# Shaping a minibinder against an ArsR-type helix-turn-helix protein

The surface we are covering is mostly helical: a strip of aromatic and aliphatic side chains, with charged residues along its edges. It belongs to an HTH arsR-type domain-containing protein from Methanosarcinaceae. Our binder, 92 residues long, meets it mainly with its first and fourth helices.

Target sequence: MKDSARKKEKLPESPAAPEDPEMAEIKAIREKLCDMHSDIKKVMEYSNRLRFETALECSRKEYSNAILSHLYEDIETGLEKNMVKKCPEKENCRSAFSALLQRNAGLIKQGRVDEDLVSGNREKLQEMRCRAPYNKCEQCFSEVSTLFTKQVNLMRSMRIYADNQGQKPDILALEPGILMREILEPVSNPQRLEILRAVAFETKSFSAFSEITGLRGGNLLFHLQKLMDSGLIMQQHERGDYMITEKGFKILQSLNELYSSLQCSPLQIPAGKKTGEKEEIRI

Starting binder: SYYRKFKLIYLIAKYIIKSIKKFSPELVNTPIFKFLKELEKELKKLLKKIGKKDKYDKDEIFKIRNKAYEYAEENGDKEAFYRLFNIFFNLL

Structure prediction before any mutation:
């Protein structure tokens, strides 16, 4: 009799008066309709996303020239303001940097950017760095690298540039020092992870973080400052509320995906523990 | 110039809205289109506030970002909303 009771989350009613066969059938039909409704909603959402992607692509040609004009101005402003002021080679370097950055920015008009083109421009920048004669040149190359990275990130956001490592990254090309400083060290603390999780989808005040983490005063400020210095969160100007950055959200999302992929099957969850219970064991 | 940057973002939002109305009108009642219309409206207000001083309040950008997050949270298609915001943010 009790043979399949565990399998049916749509279980027969136990505590109430006996349910007649028609009521049980109606409940089963209702459950199936809810499942179908959910499936239809997912299909509609996917279809709308595809149509939106098409509309973005159709509009791209209309605004590509305006973006290029903006990027060219951004290059000139950035180089003028942030290069080393007292350098005998300033104008030669500025001209070379501007030519390289304009060449890279111009790739936006192509609609599909081959990775070799971007890599080639990156290699040229590195060659210029190797030939740089002064230690102070690092300030100039830092600015150029910032401008270059901004252009590449824009290409990625517009989906006109995609890595040719469609399946896996080049592990041997990892830069351990950069990875540690930019990604791992900022999140290698339970309280900073709590802060990131709390701010993933809404802004939070200092007092909200204090309540969530149990930290107060300078200790909490230290952790918030570490996250801000690494670019994972940012602070609204005068009110002090905090919000997650694109960098912070991507890191948190990747960590969540990694954690989930390393957590095993549903057997952990039904064994009396859910995601929240799992976190209780850790904190 | 911040005025030029926000004018460009406003123009891009207008082109996307126009493209949707012309080529994908079924999207007009979707949350992503409602967000685009709200974004267009807020950017127009921001452009009037910037004026000749070329200054803006960062809280206004955070409000726009928060709206993008709210729409993403409510509708489950976070990729589309984050892509739009990331395009605009990378222009600043």
């Amino acid at each position: 009799m009790k043979d399949s009771a565990r399998k049916k989350e749509k279980l027969p009613e136990s505590p109430a008066a006996p349910e007649d066969p028609e009521m049980a059938e109606i409940k089963a039909i209702r459950e199936k309709l809810c499942d179908m409704h959910s499936d239809i909603k997912k299909v509609m959402e996917y279809s709308n996303r595809l149509r939106f992607e098409t509309a973005l692509e159709c509009s791209r040609k209309e605004y590509s020239n305006a973006i290029l004009s903006h990027l060219y101005e951004d290059i000139e402003t950035g180089l003028e303001k942030n290069m080393v002021k007292k350098c005998p080679e300033k104008e030669n370097c500025r001209s070379a940097f501007s030519a390289l950055l304009q060449r890279n920015a111009g790739l936006i008009k192509q609609g599909r950017v081959d990775e070799d083109l971007v890599s080639g421009n990156r290699e040229k920048l590195q060659e210029m760095r190797c030939r740089a004669p002064y230690n102070k040149c690092e300030q100039c190359f830092s600015e150029v690298s910032t401008l270059f990275t901004k252009q590449v990130n824009l290409m990625r956001s517009m989906r006109i540039y995609a890595d040719n490592q469609g399946q896996k990254p080049d592990i041997l090309a990892l830069e351990p020092g950069i990875l540690m400083r930019e990604i791992l060290e900022p999140v290698s603390n339970p309280q900073r992870l709590e802060i990131l999780r709390a701010v993933a989808f809404e802004t939070k005040s200092f007092s909200a973080f204090s309540e969530i983490t149990g930290l107060r005063g300078g200790n909490l400020l230290f952790h918030l400052q570490k996250l801000m210095d690494s670019g994972l969160i940012m602070q609204q100007h005068e009110r002090g509320d905090y919000m997650i950055t694109e960098k912070g959200f991507k890191i948190l999302q990747s960590l969540n995906e990694l954690y989930s992929s390393l957590q095993c099957s549903p057997l952990q969850i039904p064994a009396g523990k859910k995601t929240g219970e799992k976190e209780e064991i850790r904190i | 110039s911040y005025y030029r940057k926000f004018k460009l973002i406003y123009l891009i939002a207008k082109y996307i809205i126009k493209s949707i109305k012309k080529f994908s009108p079924e999207l007009v009642n979707t949350p992503i289109f409602k967000f685009l219309k709200e974004l267009e409206k807020e950017l127009k207000k921001l452009l009037k506030k910037i004026g000749k001083k070329d200054k803006y309040d960062k809280d206004e950008i955070f409000k726009i970002r928060n709206k993008a997050y709210e729409y993403a949270e409510e509708n489950g298609d976070k990729e589309a909303f984050y892509r739009l915001f990331n395009i605009f943010f990378n222009l600043l």

Binder helix 1 runs from the target's Phe52 past Tyr63 to His70 and Glu73, while helix 4 reaches from Phe52 to the stretch between Asn153 and Arg159. Every complex we look at is a computed model, and every binding outcome is a prediction, not a measurement. At each step we compare a variant with the parent sequence, the best design up to that point.

## 1. Leu84 to Glu

We change Leu84 to Glu in binder helix 4, and the design is less likely to bind, by the model. The leucine rests against the target's Phe52. The variant has no reliable placement, so we cannot read its contacts, but burying a carboxylate beside an aromatic ring is probably costly. Leucine stays.

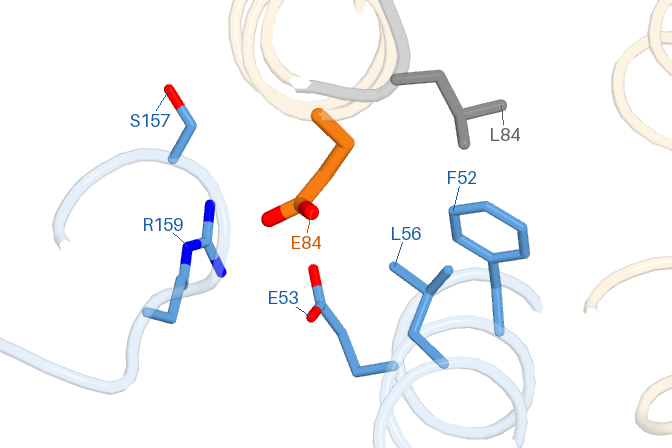
Leu84 to Glu, laid onto the earlier pose near target Phe52, Glu53 and Leu56, with the old side chain gray, the new one orange and target residues blue. Each close-up shows one of several predicted models, with close polar atoms joined by dashes; only those that persist from model to model count as bonds in the text.

## 2. Ile32 to Tyr

Ile32 to Tyr, in helix 2, is predicted to destabilize the complex. Both side chains touch the target's Phe52, and tyrosine also reaches Arg49. Elsewhere, binder Ser19 loses its hydrogen bond to the backbone of target Ala55, and binder Phe23 leaves target Cys58. The bulkier ring may disturb the neighboring helix, and we keep isoleucine.

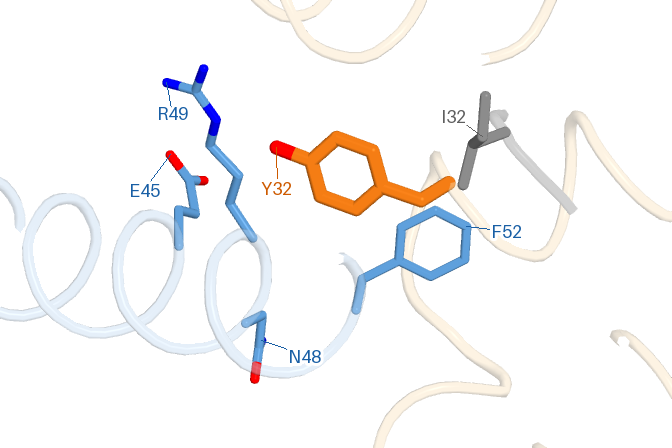
Ile32 to Tyr, with target Arg49 and Phe52.

## 3. Asn86 to Val

With Asn86 to Val in helix 4, predicted affinity decreases. Asparagine only grazes the target's Ser157, whereas valine sits against it. But binder Ile87 loses that same serine, and binder Asn90 loses target Asn153. One new contact apparently fails to pay for those it displaces, so the parent sequence stands.

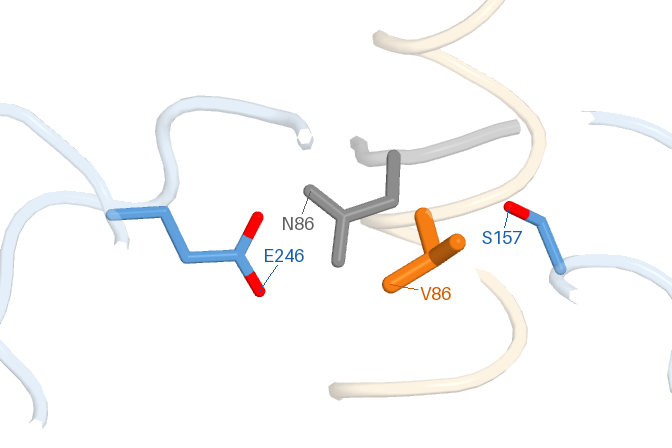
Asn86 to Val, with target Ser157 and Glu246.

## 4. Ile12 to Val

The variant carrying Ile12 to Val, in helix 1, is predicted to bind more tightly. Isoleucine touches the target's Tyr63 and Ile67; here valine touches only Tyr63. Meanwhile binder Arg4 gains a hydrogen bond to target His70 and takes over the salt bridge to Asp74 from binder Lys5. Removing a methyl group may let the helix settle better. This becomes the parent sequence.

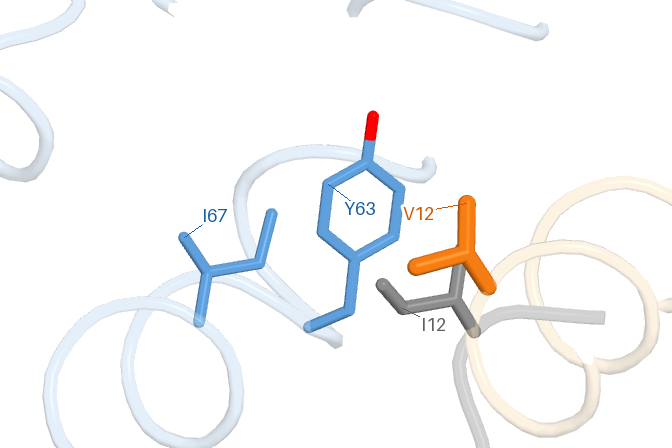
Ile12 to Val, with target Tyr63 and Ile67.

## 5. Arg4 to Ser

For Arg4 to Ser, near the start of helix 1, predicted affinity decreases sharply. Arginine hydrogen-bonds to the target's His70 and forms salt bridges with Glu73 and Asp74. Serine, short and uncharged, hardly reaches Glu73. This acidic edge seems to need a long, positive side chain, and we retain arginine.

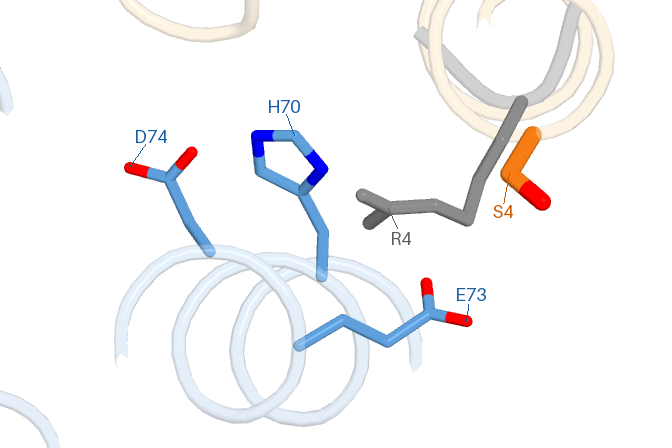
Arg4 to Ser, with target His70, Glu73 and Asp74.

## 6. Lys5 to Asp, Glu79 to Asn, Leu84 to Ala, Leu91 to Ala

Lys5 to Asp in helix 1, together with Glu79 to Asn, Leu84 to Ala and Leu91 to Ala in helix 4, is predicted to be very harmful. In the parent sequence, Lys5 touches target His70, Glu79 touches Arg49, Leu84 touches Phe52, and Leu91 touches Ile67 and Leu154. The model finds no convincing arrangement for the variant. Shrinking both leucines plausibly removes needed hydrophobic surface, but we cannot single out a substitution. All are dropped.

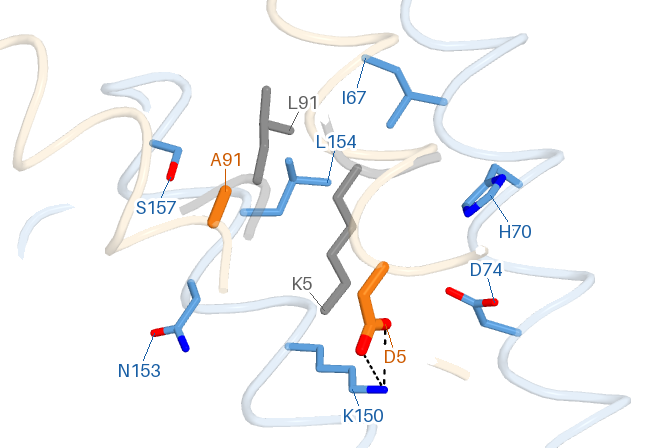
Leu91 to Ala and Lys5 to Asp, with target Ile67, His70, Asp74 and Leu154.

## 7. Ile20 to Val, Ser24 to Asn, Phe62 to Trp, Asn90 to Gln

Combining Ile20 to Val, Ser24 to Asn, Phe62 to Trp and Asn90 to Gln makes the design far less likely to bind, by the model. Ile20 in helix 1 normally contacts target Phe52, and Ser24 in the following loop hydrogen-bonds to the Arg51 backbone. Phe62 in helix 3 meets target Met243 and Ile244, and Asn90 in helix 4 meets Asn153 and Leu154. Each substitution looks conservative, yet together they leave no trustworthy pose, and the cause is unresolved. We keep none.

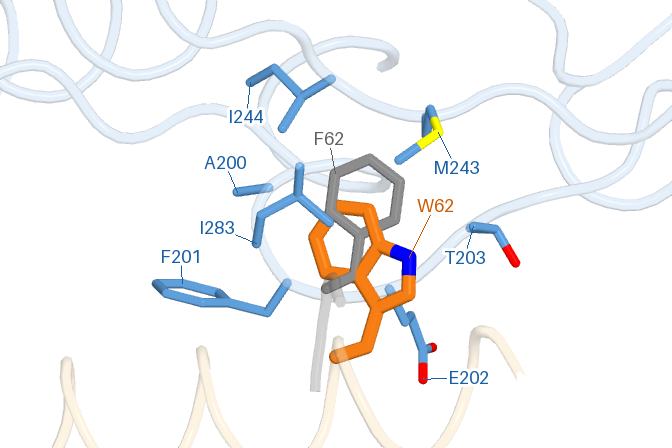
Phe62 to Trp, with target Phe201, Met243 and Ile244.

## 8. Ala80 to Ser

Ala80 to Ser, in helix 4, is predicted to stabilize the complex. Either residue touches the target's Phe52, so the direct contact explains little. The binder shifts, bringing its Ser24 against target Arg51 and its Asp77 against Arg49, while its Arg4 gives up the salt bridge to Asp74. The benefit may come from this repositioning. Serine joins the parent sequence.

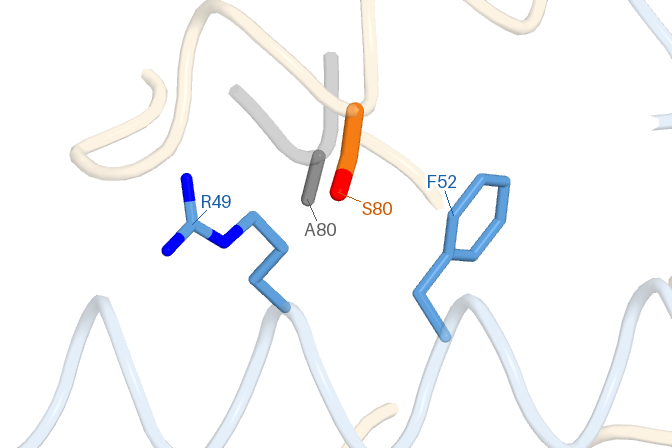
Ala80 to Ser, with target Arg49 and Phe52.

## 9. Leu8 to Ala

Predicted affinity increases when we change Leu8 to Ala in helix 1. Leucine contacts the target's Ala66, Ile67 and His70, and alanine keeps only His70. The pose adjusts, and binder Leu11 takes up the contact with Ala66. As at position 12, less bulk may seat this part of the helix more comfortably. We carry alanine forward.

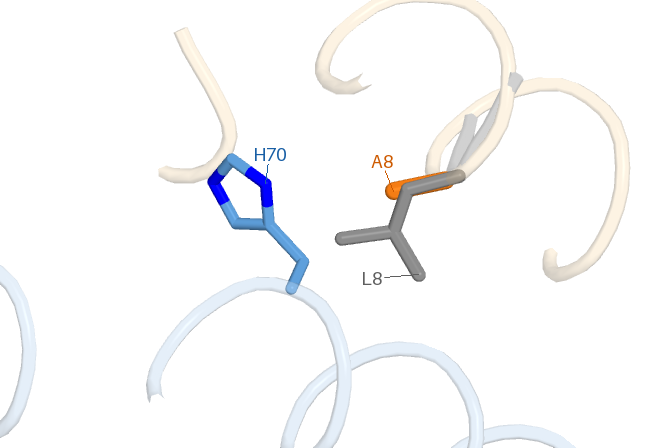
Leu8 to Ala beside target His70, with the old binder laid onto the new pose.

## 10. Ile87 to Gln

With Ile87 to Gln in helix 4, the binder is predicted to bind much more weakly. Isoleucine lies against the target's Ser157 and Met158. Glutamine keeps Met158 and adds a hydrogen bond to Tyr63, but the binder moves: its Ser24 loses target Arg51, and its Ser19 no longer rests on Ala55. A new hydrogen bond seems a poor trade for nonpolar packing here. Isoleucine remains.

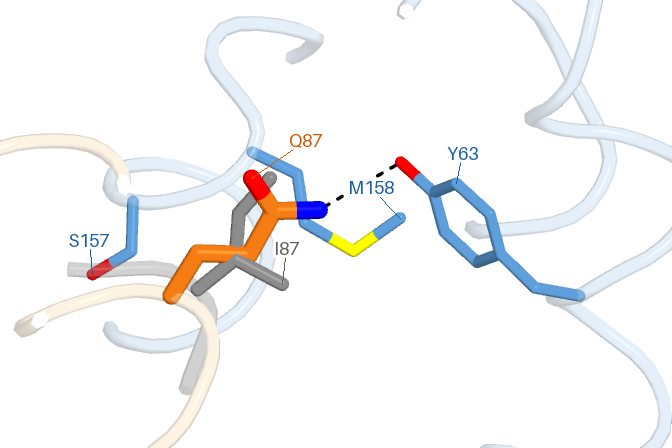
Ile87 to Gln near target Tyr63, Ser157 and Met158, with the old binder laid onto the new pose.

## 11. Arg83 to Gln

Arg83 to Gln, also in helix 4, is predicted to be harmless, with no clear gain. Arginine touches the target's Leu56 and hydrogen-bonds to the Met158 backbone, but puts its positive charge beside Arg159. In a shifted pose, glutamine hydrogen-bonds to Arg159 and the Ser157 backbone instead. Relieving repulsion may just offset the lost contacts. The parent sequence is unchanged.

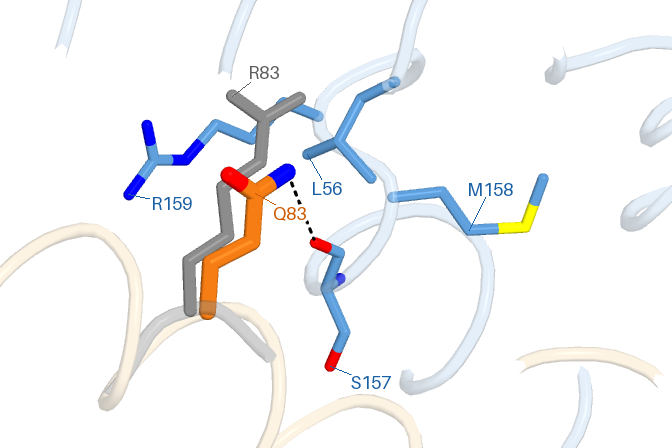
Arg83 to Gln near target Leu56, Ser157, Met158 and Arg159, with the old binder laid onto the new pose.

## 12. Ser19 to Gly, Phe23 to Glu, Gly76 to Ile, Arg83 to Gln

Ser19 to Gly, Phe23 to Glu, Gly76 to Ile and Arg83 to Gln are together predicted to be helpful. In helix 1, Gly19 gives up serine's hydrogen bond to target Ala55 and only skims the surface, while Glu23 touches Cys58 as phenylalanine does. In the loop before helix 4, glycine scarcely reaches target Glu45, whereas Ile76 lies against Lys41, Met44 and Glu45. Gln83 again bonds to the Ser157 backbone.

The pose shifts too, and binder Ile16 picks up target Phe52 and Tyr63. The added surface at position 76 is a tempting explanation, but only the glutamine has been tested alone, without a clear effect. The whole set enters the parent sequence.

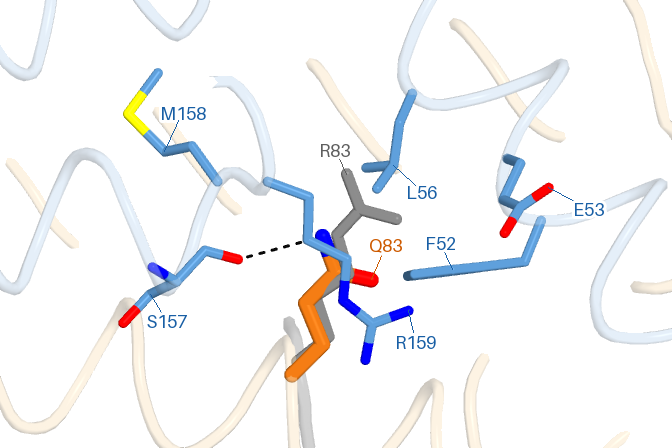
Arg83 to Gln, with target Leu56, Ser157, Met158 and Arg159.

## 13. Lys5 to Glu

Lys5 to Glu, in helix 1, leaves predicted affinity about the same. Both residues touch the target's His70. Glutamate brings a like charge near target Asp74, but as the binder shifts, its Arg4 regains a salt bridge to that aspartate. These effects may cancel, and we stay with lysine.

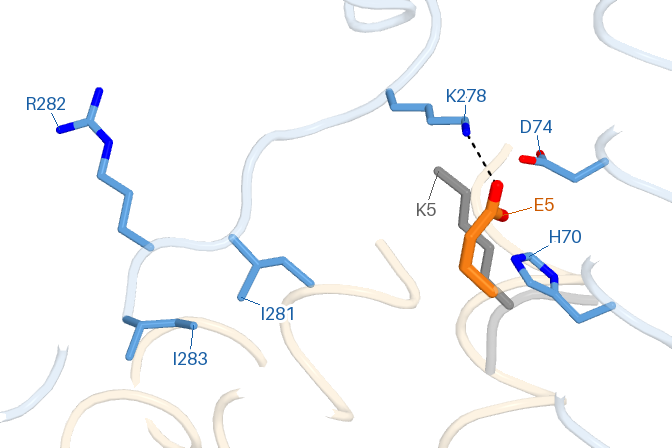
Lys5 to Glu, with target His70 and Asp74.

## 14. Arg65 to Phe

Changing Arg65 to Phe in helix 3 is predicted to be harmful. Neither residue contacts the target consistently, so the effect is presumably indirect. The binder moves, and helix 1 loses the salt bridge from its Lys18 to target Glu62 and the contact from its Ile16 to Phe52. Why it moves is unclear from the contacts. We keep arginine.

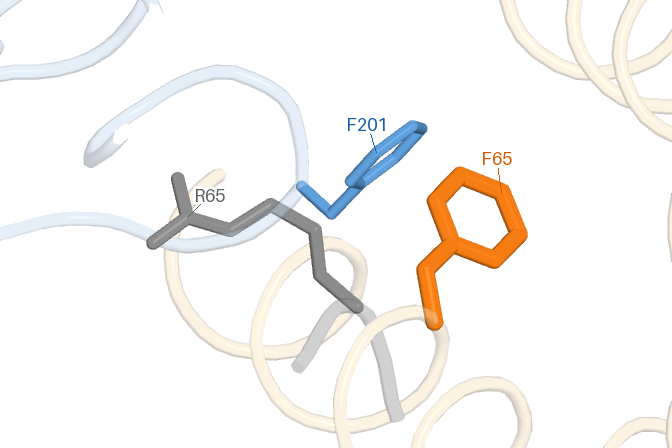
Arg65 to Phe and target Phe201, with the old binder laid onto the new pose.

## 15. Tyr15 to Asp

Tyr15 to Asp, in the middle of helix 1, is predicted to destabilize the complex severely. Tyrosine lies against the target's Glu62 and Tyr63, and its backbone hydrogen-bonds to Ser59. Aspartate touches the same pair, but the pose changes, and both that hydrogen bond and binder Lys18's salt bridge to Glu62 disappear. Replacing a broad ring with a small acid beside a glutamate likely costs packing and adds repulsion. Tyrosine stays.

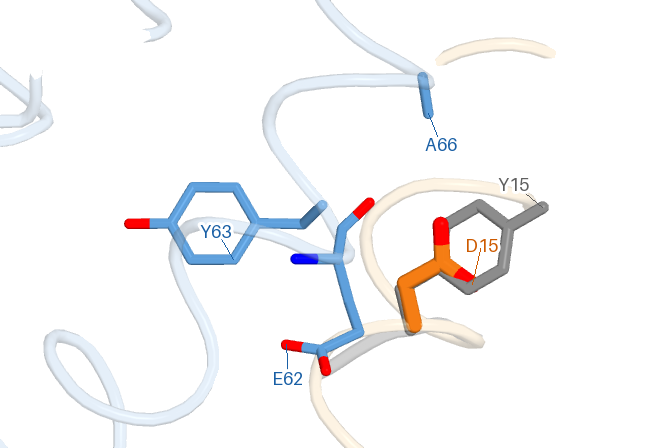
Tyr15 to Asp near target Glu62, Tyr63 and Ala66, with the old binder laid onto the new pose.

## 16. Lys55 to Asp

Predicted affinity is essentially unchanged by Lys55 to Asp, in a binder loop. Neither side chain has a lasting contact with the target, which may be why the charge reversal matters so little despite a shift in pose. We retain the parent sequence.

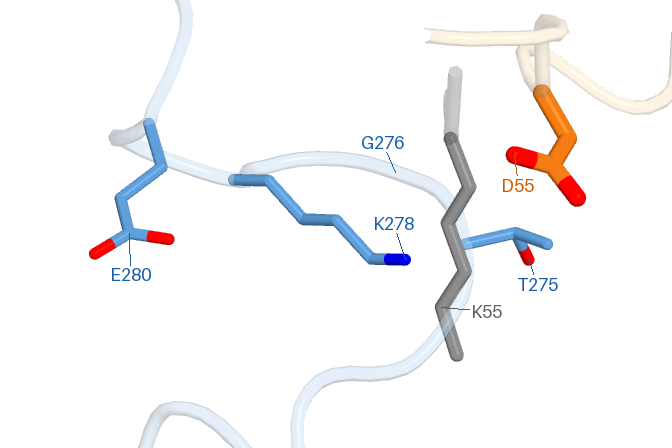
Lys55 to Asp, with target Thr275, Lys278 and Glu280.

## What this target wants from a binder

The best design is the one from step 12. It carries Leu8 to Ala, Ile12 to Val, Ser19 to Gly, Phe23 to Glu, Gly76 to Ile, Ala80 to Ser and Arg83 to Gln. It is predicted to bind much more tightly than the starting binder, and its interface is modeled with confidence.

Final binder: SYYRKFKAIYLVAKYIIKGIKKESPELVNTPIFKFLKELEKELKKLLKKIGKKDKYDKDEIFKIRNKAYEYAEENIDKESFYQLFNIFFNLL

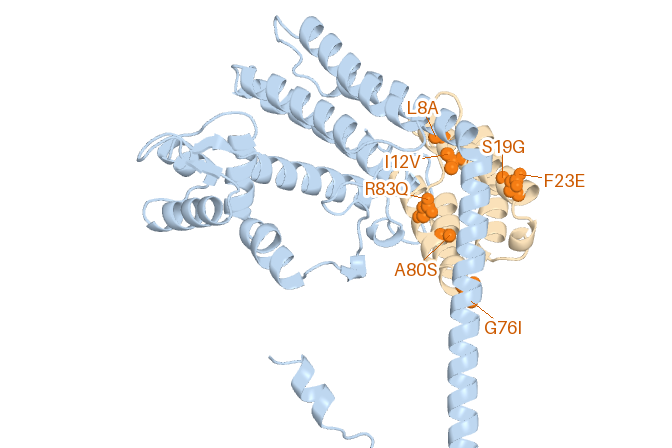
The whole final complex, with the target pale blue, the binder pale orange and side chains that differ from the start as orange spheres.

Along binder helix 1, the predictions favor a long, positive side chain at position 4 facing target Glu73, small nonpolar ones at 8 and 12 facing His70, Ile67 and Tyr63, and an aromatic ring at 15 against Glu62 and Tyr63.

Around the target's Phe52, the modeled interface uses binder Ile16, Ile20, Leu27 and Ile32. The predictions favor serine over alanine at nearby position 80, leucine over glutamate at 84, and a nonpolar side chain at 87 against target Met158. Binder Leu91 covers target Ile67 and Leu154, and Ile76 extends the footprint to Met44, though neither is tested alone.

At the rim, the model pairs binder Lys18 with target Glu62, Glu26 with Arg51, and Glu79 with Arg49 and Arg159. Binder positions 5 and 55 tolerate charge reversal, and 83 accepts arginine or glutamine.

The predictions argue against a short, neutral residue at 4, acids at 15 or 84, a polar amide at 87, aromatic rings at 32 or 65, and valine at 86. Overall, they favor a well-seated pair of helices over an extra contact that unsettles its neighbors.